Designing a nanobody against a phage gp6-like head-tail connector protein

How does a small binder hold a surface where greasy and polar groups lie side by side? This site on a phage gp6-like head-tail connector protein mixes hydrophobic helix faces with charged side chains and exposed backbone. Covering the hydrophobic parts is favorable, but any polar group that loses its water needs a new partner.

The target sequence: MEKSVLPLLKARLGISTDVRDPLLNAIISGIGSDCENTYGITLEEGKPEHILFVLDWATWKYQHPEDGTTPRSIQFRLKNLIIGKVGVSNEQSDVG

The starting nanobody: EVQLVESGGGLVQPGGSLRLSCAASGFTFDPKQFIHWVRRAPGKGEELVARIILELDFTYYADSVKGRFTISADISKNTAYLQMNSLRVEDTAVYYCARSKRGIFDYSSVAGIDHWGQGTLVTVSS

Predicted structure:
């Protein structure tokens, strides 16, 4: 994930130096670890939607280092990734 | 210090309803983490009943309870709930509220759950 996302993240943030690469890679790898460690989702570099998802979330994390919240757009994409993993959401219409 | 306390269990007839509550103390429910309901029927192992991630508005139910049970939570009250409708004799079990700090790779199992409440007994009998 880092190999595909790091160049895109630096371009989006306007970063031309390598001095921040350890920080940026930690953010990228942390997103991957959070997805696995919380939701059991493995993100794949072969899927452009996963690359853009990590890029967007890493951009937000870099710009808001003290904010532990998750932006709403990322929340919806996480839910969709979980639904894709387990199939259809367990939605209930019956109240018995 | 960390506690999950279930309440609302009791004796109910088939077709009846119960609402279970789970009050958390010593911590605040994290909307980014799963909250679970698990049950253990007499002579059986633990069975996942339901799980929720509040931040994502995501719920998962065991096939045996889908359409009859509803998991929810109210962060402002630090309390989770399980609404149980159309109860059957096979729903008789001790019900546990739980949380996890580990990833859920098998959404149908109890794997990854690491902190459990005391349990509340639900008996469904004529």

All structures and outcomes here are computed rather than measured, with each effect drawn from a comparison of predicted interfaces. Residues are numbered sequentially along each chain. Every candidate carries one mutation of the incumbent, the best design so far, and is judged against it.

1. What, does D57I do to predicted binding? Decline, and a steep one. The binder's Asp57, in CDR2, hydrogen-bonds through its backbone to the target's Lys79, whereas the isoleucine candidate cannot be placed reliably on the target. Isoleucine has the same backbone atoms, so its branched, greasy side chain may instead disturb the shape of the loop.

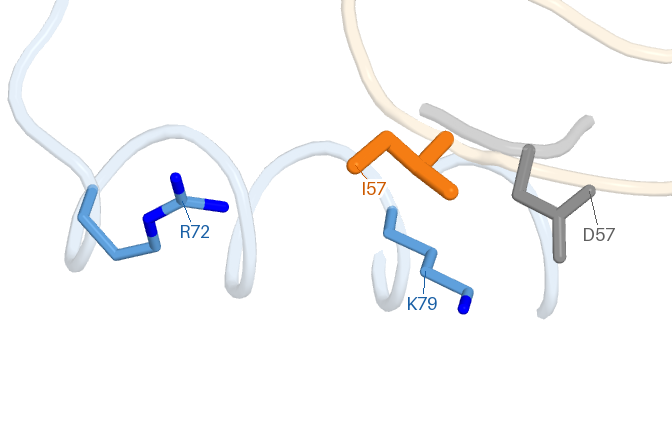
D57I, with the old side chain in gray, the new one in orange, and target residues Arg72 and Lys79 in blue. Only one of the repeated predictions is pictured each time, with dashes for its possible hydrogen bonds; the text follows the consensus of the predictions, so the two can differ.

2. True or false: F105K is predicted to outperform the incumbent? False, the two roughly tie, and the incumbent stays. Phe105 in the binder's CDR3 rests against the target's Glu36 and Gly40, while lysine forms a salt bridge with Glu36. The charge pair seems only to repay the lost packing.

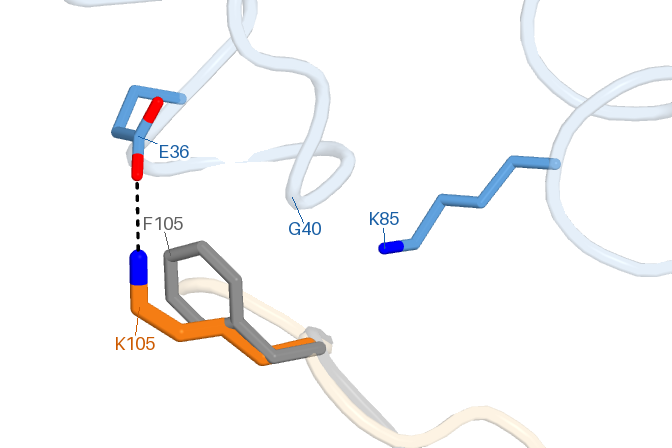
F105K beside target residues Glu36, Gly40 and Lys85.

3. Does K101N leave the modelled affinity intact? Yes, it is about the same, so the mutation is not kept. Lysine and asparagine at this CDR3 position each just graze the target's Asn37, leaving little to gain or lose. The binder's Phe105 comes away from target Glu36 at no evident cost.

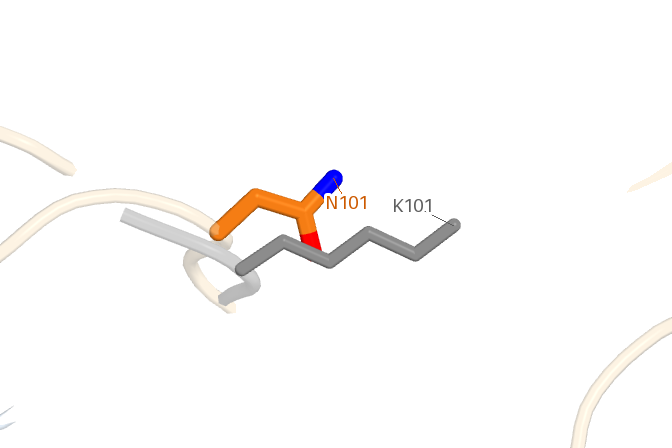
K101N, with no target residue near enough to be drawn.

4. Which word describes the computed effect of E55K on binding? Collapse. Glu55, in the binder's CDR2, hydrogen-bonds to the target's Thr70 and lies against its Gln75. With lysine, no dependable binding arrangement emerges. A longer, positive side chain probably cannot stand in for a carboxylate that accepts hydrogen bonds.

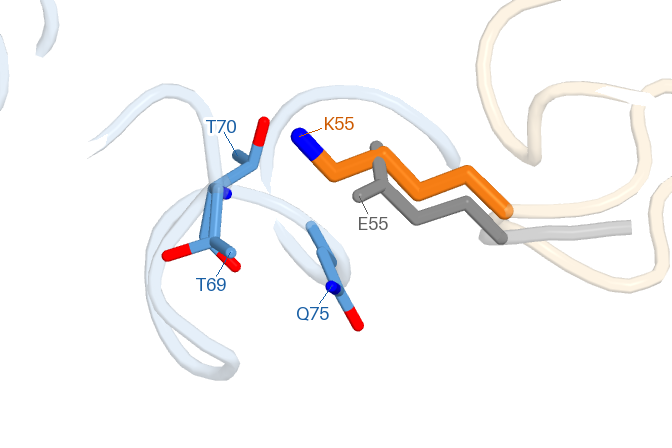
E55K laid onto the earlier design's pose, with target residues Thr69, Thr70 and Gln75.

5. True or false: F34W should bind better than the incumbent? True, it is predicted to, and it becomes the incumbent. Phe34 in the binder's CDR1 hardly reaches the target's Thr38, but tryptophan has a ring NH and hydrogen-bonds to that residue's backbone. Elsewhere, binder Glu55 gains a hydrogen bond to target Tyr39, and the backbone of binder Phe105 bonds to target Lys85, while binder Lys32 loses its bond to the backbone of target Gly68. The benefit may come partly from this wider resettling.

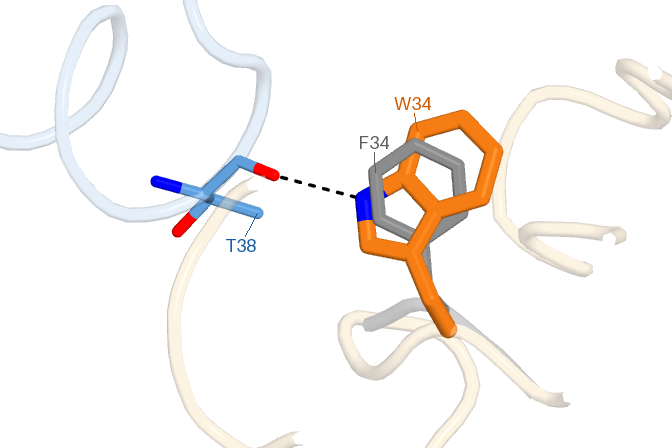
F34W beside target residue Thr38.

6. Is the expected affinity preserved with F105R? Yes, it is essentially unchanged, and Phe105 stays. Arginine keeps the backbone hydrogen bond to the target's Lys85 but gives up the packing against its Glu36, and binder Tyr60 loses contact with target Val86. Since lysine also ties here, the side chain appears to matter little.

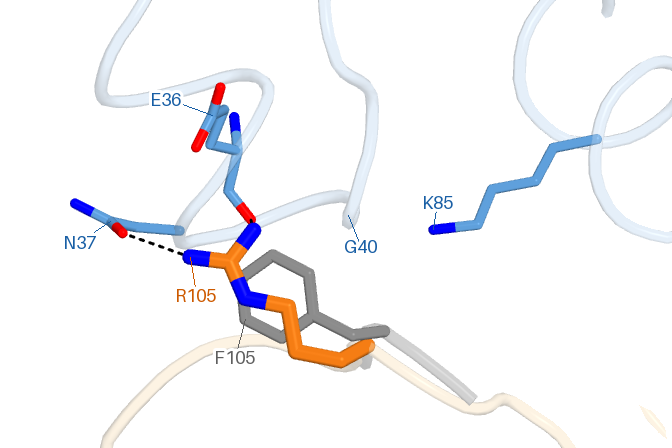
F105R among target residues Glu36, Asn37, Gly40 and Lys85.

7. What is the forecast for E55K, now with Trp34 in the binder? Decline, again severe. By now Glu55 hydrogen-bonds to the target's Tyr39 and Thr70 and presses against its Tyr39 and Gln75. The lysine candidate has no trustworthy predicted pose, which suggests that a better CDR1 cannot make up for losing this carboxylate.

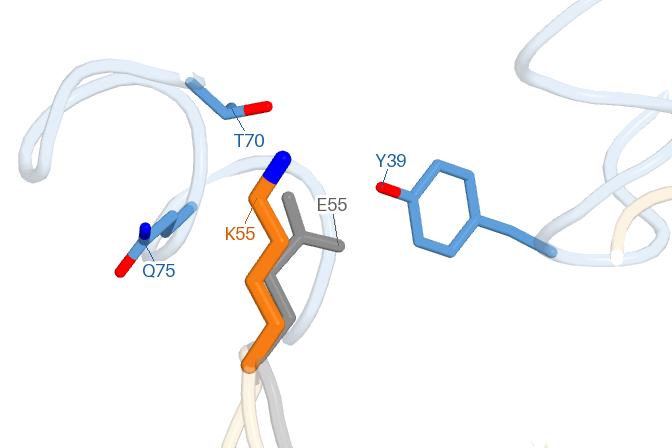
E55K laid onto the earlier design's pose, with target residues Tyr39, Thr70 and Gln75.

8. True or false: F58N would beat the incumbent? False, its predicted binding is far worse. The ring of Phe58, in the binder's CDR2, covers the target's Lys79, Ile82 and Ile83, and with asparagine the complex becomes uncertain. A small polar amide is presumably a poor cover for this largely hydrophobic stretch of helix.

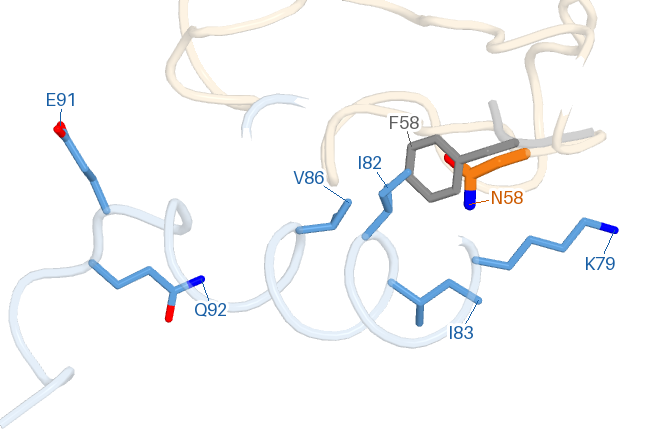
F58N with target residues including Lys79, Ile82, Ile83 and Val86.

9. Does I104P leave the computed affinity where it is? No, it rises, and this candidate takes over, carrying F34W/I104P. Ile104 in the binder's CDR3 only brushes the target's Thr38, Tyr39 and Gly40, and proline touches Tyr39, Gly40 and Lys85 just as lightly. Next door, however, binder Gly103 gains a backbone-to-backbone hydrogen bond with target Thr38, while binder Tyr60 leaves target Asn90. Proline restricts the backbone, so it may hold the loop in a shape that suits the site.

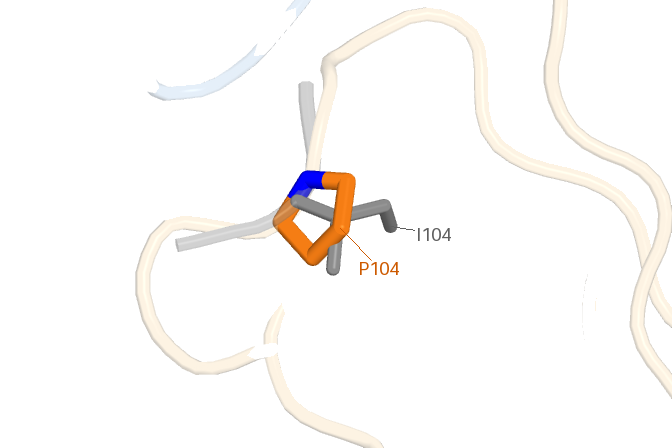
I104P, with no target residue close enough to appear.

10. How does predicted binding respond to I53V? Decline. Ile53 in the binder's CDR2 sits against the target's Tyr39, and so does valine, while the binder's framework Tyr61 adds a contact with target Gln92. The contacts alone do not explain the loss, though valine is one carbon smaller and may fill the space less snugly.

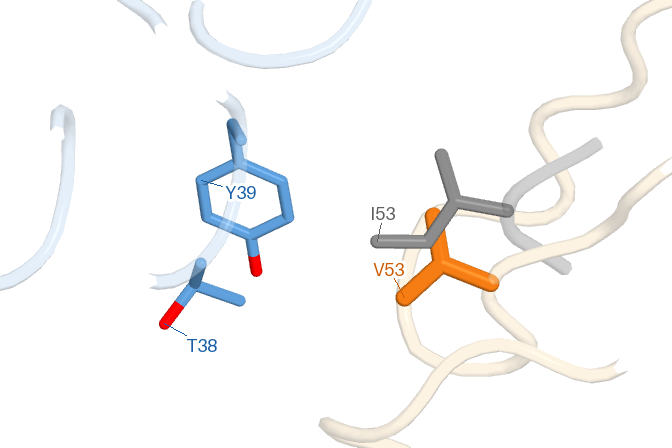
I53V beside target residues Thr38 and Tyr39.

11. True or false: W34H is expected to outdo the incumbent? False, it falls far behind. Histidine keeps the hydrogen bond to the backbone of target Thr38, and binder Tyr107 even gains packing against target Tyr39. That bond is therefore not enough. Tryptophan's large hydrophobic ring probably matters too, which would also explain why phenylalanine serves tolerably with no such bond.

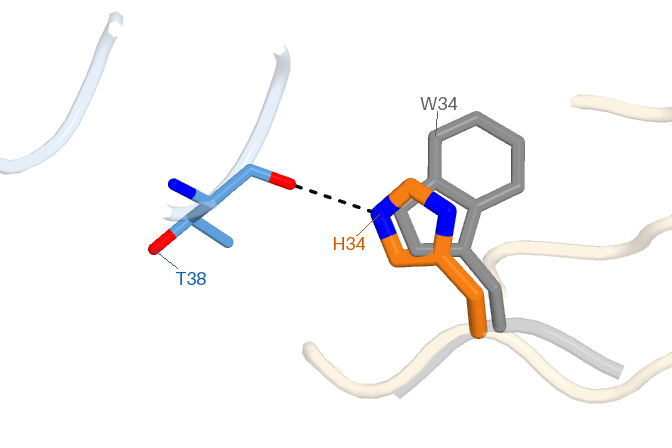
W34H beside target residue Thr38.

12. Is the modelled affinity unchanged by S100A? No, it increases, and the incumbent now carries F34W/S100A/I104P. Neither serine nor alanine at this CDR3 position makes lasting contact with the target. Elsewhere, target Lys79 loses its hydrogen bond with the backbone of binder Asp57 and its packing with binder Phe58, and binder Gly103 releases target Thr38. These losses do not account for the gain. Alanine may help the loop settle within the nanobody itself.

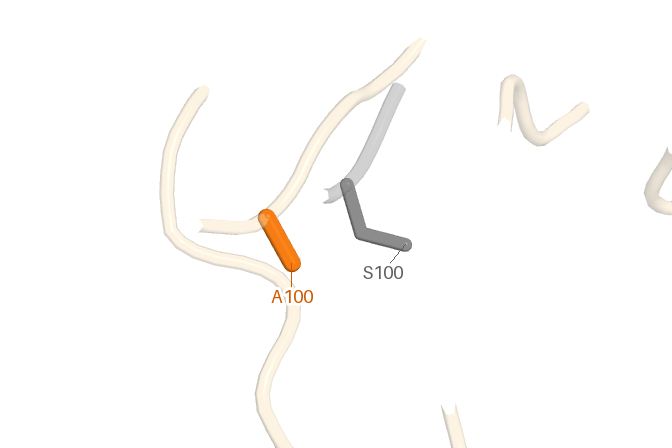
S100A, with no target residue within drawing range.

13. What verdict sums up the binding prediction for E55D? Decline. The binder's Glu55 hydrogen-bonds to the target's Tyr39 and Thr70. Aspartate keeps the bond to Tyr39, leans on that residue and adds a backbone hydrogen bond to target Gln75, but it loses Thr70. The charge is the same, so reach seems to count as well.

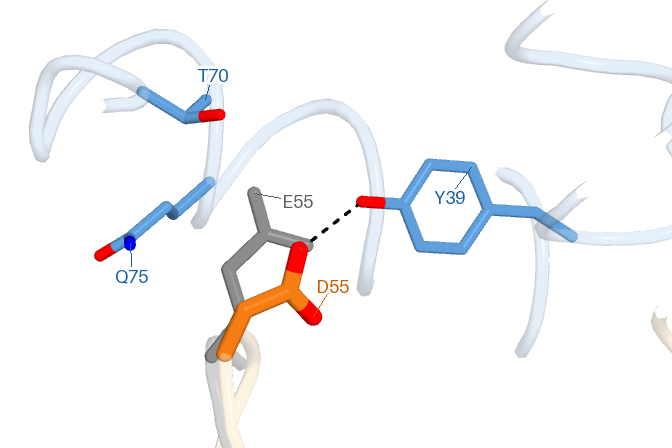
E55D with target residues Tyr39, Thr70 and Gln75.

14. True or false: K32D would improve on the incumbent? False, computed binding is much worse. Lys32 in the binder's CDR1 hydrogen-bonds to the target's Thr70, and the aspartate candidate finds no convincing position on the target. A long positive donor has become a short negative acceptor, and length, charge or bonding role could each be responsible.

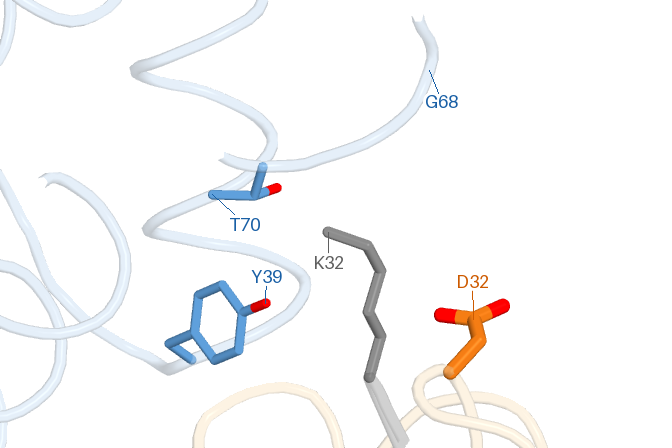
K32D with target residues Tyr39, Gly68 and Thr70.

15. Does W34N leave the predicted affinity intact? No, it drops sharply. The binder's Trp34 bonds to the backbone of target Thr38, and although asparagine could in principle do likewise, no reliable complex results. As with histidine, a donor without the hydrophobic bulk appears insufficient.

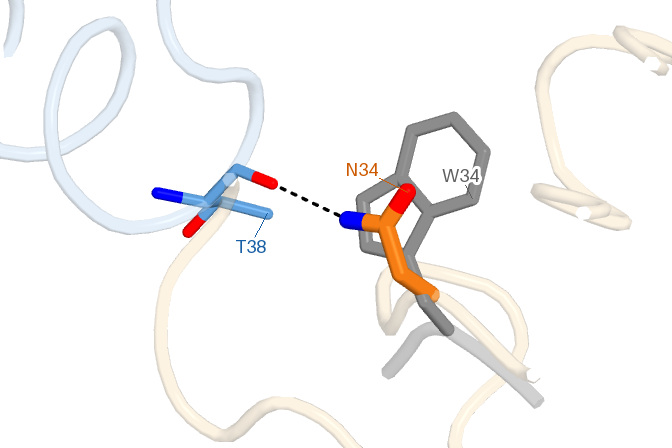
W34N beside target residue Thr38.

16. Which word fits the expected effect of I53T on binding? Decline, and a large one. The binder's Ile53 lies against the target's Tyr39, but with threonine the pose is in doubt. Threonine is about the size of valine yet costs more, which suggests that a hydroxyl here adds a penalty beyond the loss of bulk.

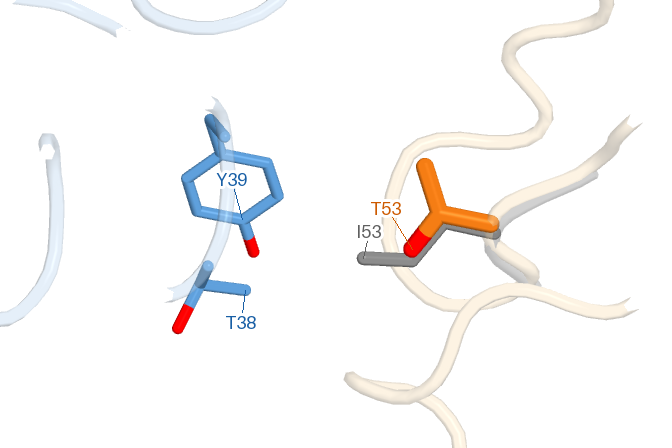
I53T beside target residues Thr38 and Tyr39.

The best design overall is F34W/S100A/I104P, which has a confidently modelled interface and is predicted to bind far better than the start.

Its sequence: EVQLVESGGGLVQPGGSLRLSCAASGFTFDPKQWIHWVRRAPGKGEELVARIILELDFTYYADSVKGRFTISADISKNTAYLQMNSLRVEDTAVYYCARAKRGPFDYSSVAGIDHWGQGTLVTVSS

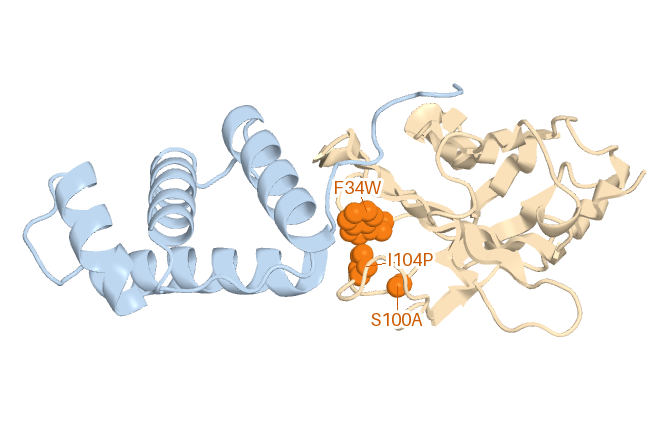
The final complex, with the target in pale blue, the binder in pale orange, and the side chains that differ from the start as orange spheres.

So what does this target want from a binder? The predictions favor hydrophobic cover for its helices. Binder Ile53 meets target Tyr39, binder Leu56 spans target Tyr39, Gln75, Leu78 and Lys79, and the binder's aromatic Phe58, Tyr60 and Tyr107 cover the region of target Ile82 and Val86.

Around that core, they favor polar partners with enough reach: binder Lys32 for target Thr70, binder Glu55 for target Tyr39 and Thr70, and binder Trp34, which brings bulk as well as a donor, for the backbone of target Thr38. In CDR3, Gly103, Phe105 and Tyr107 add hydrogen bonds involving backbone atoms, to the target's Asn37, Lys85 and Tyr39 respectively. Alanine at binder position 100 and proline at 104 are preferred, probably for loop shape, while 101 and 105 tolerate the replacements tried.

What should the binder avoid? The predictions go against reversing the charge at 32 or 55, shortening 53 or 55, putting isoleucine at 57, and placing smaller polar side chains at 34, 53 or 58.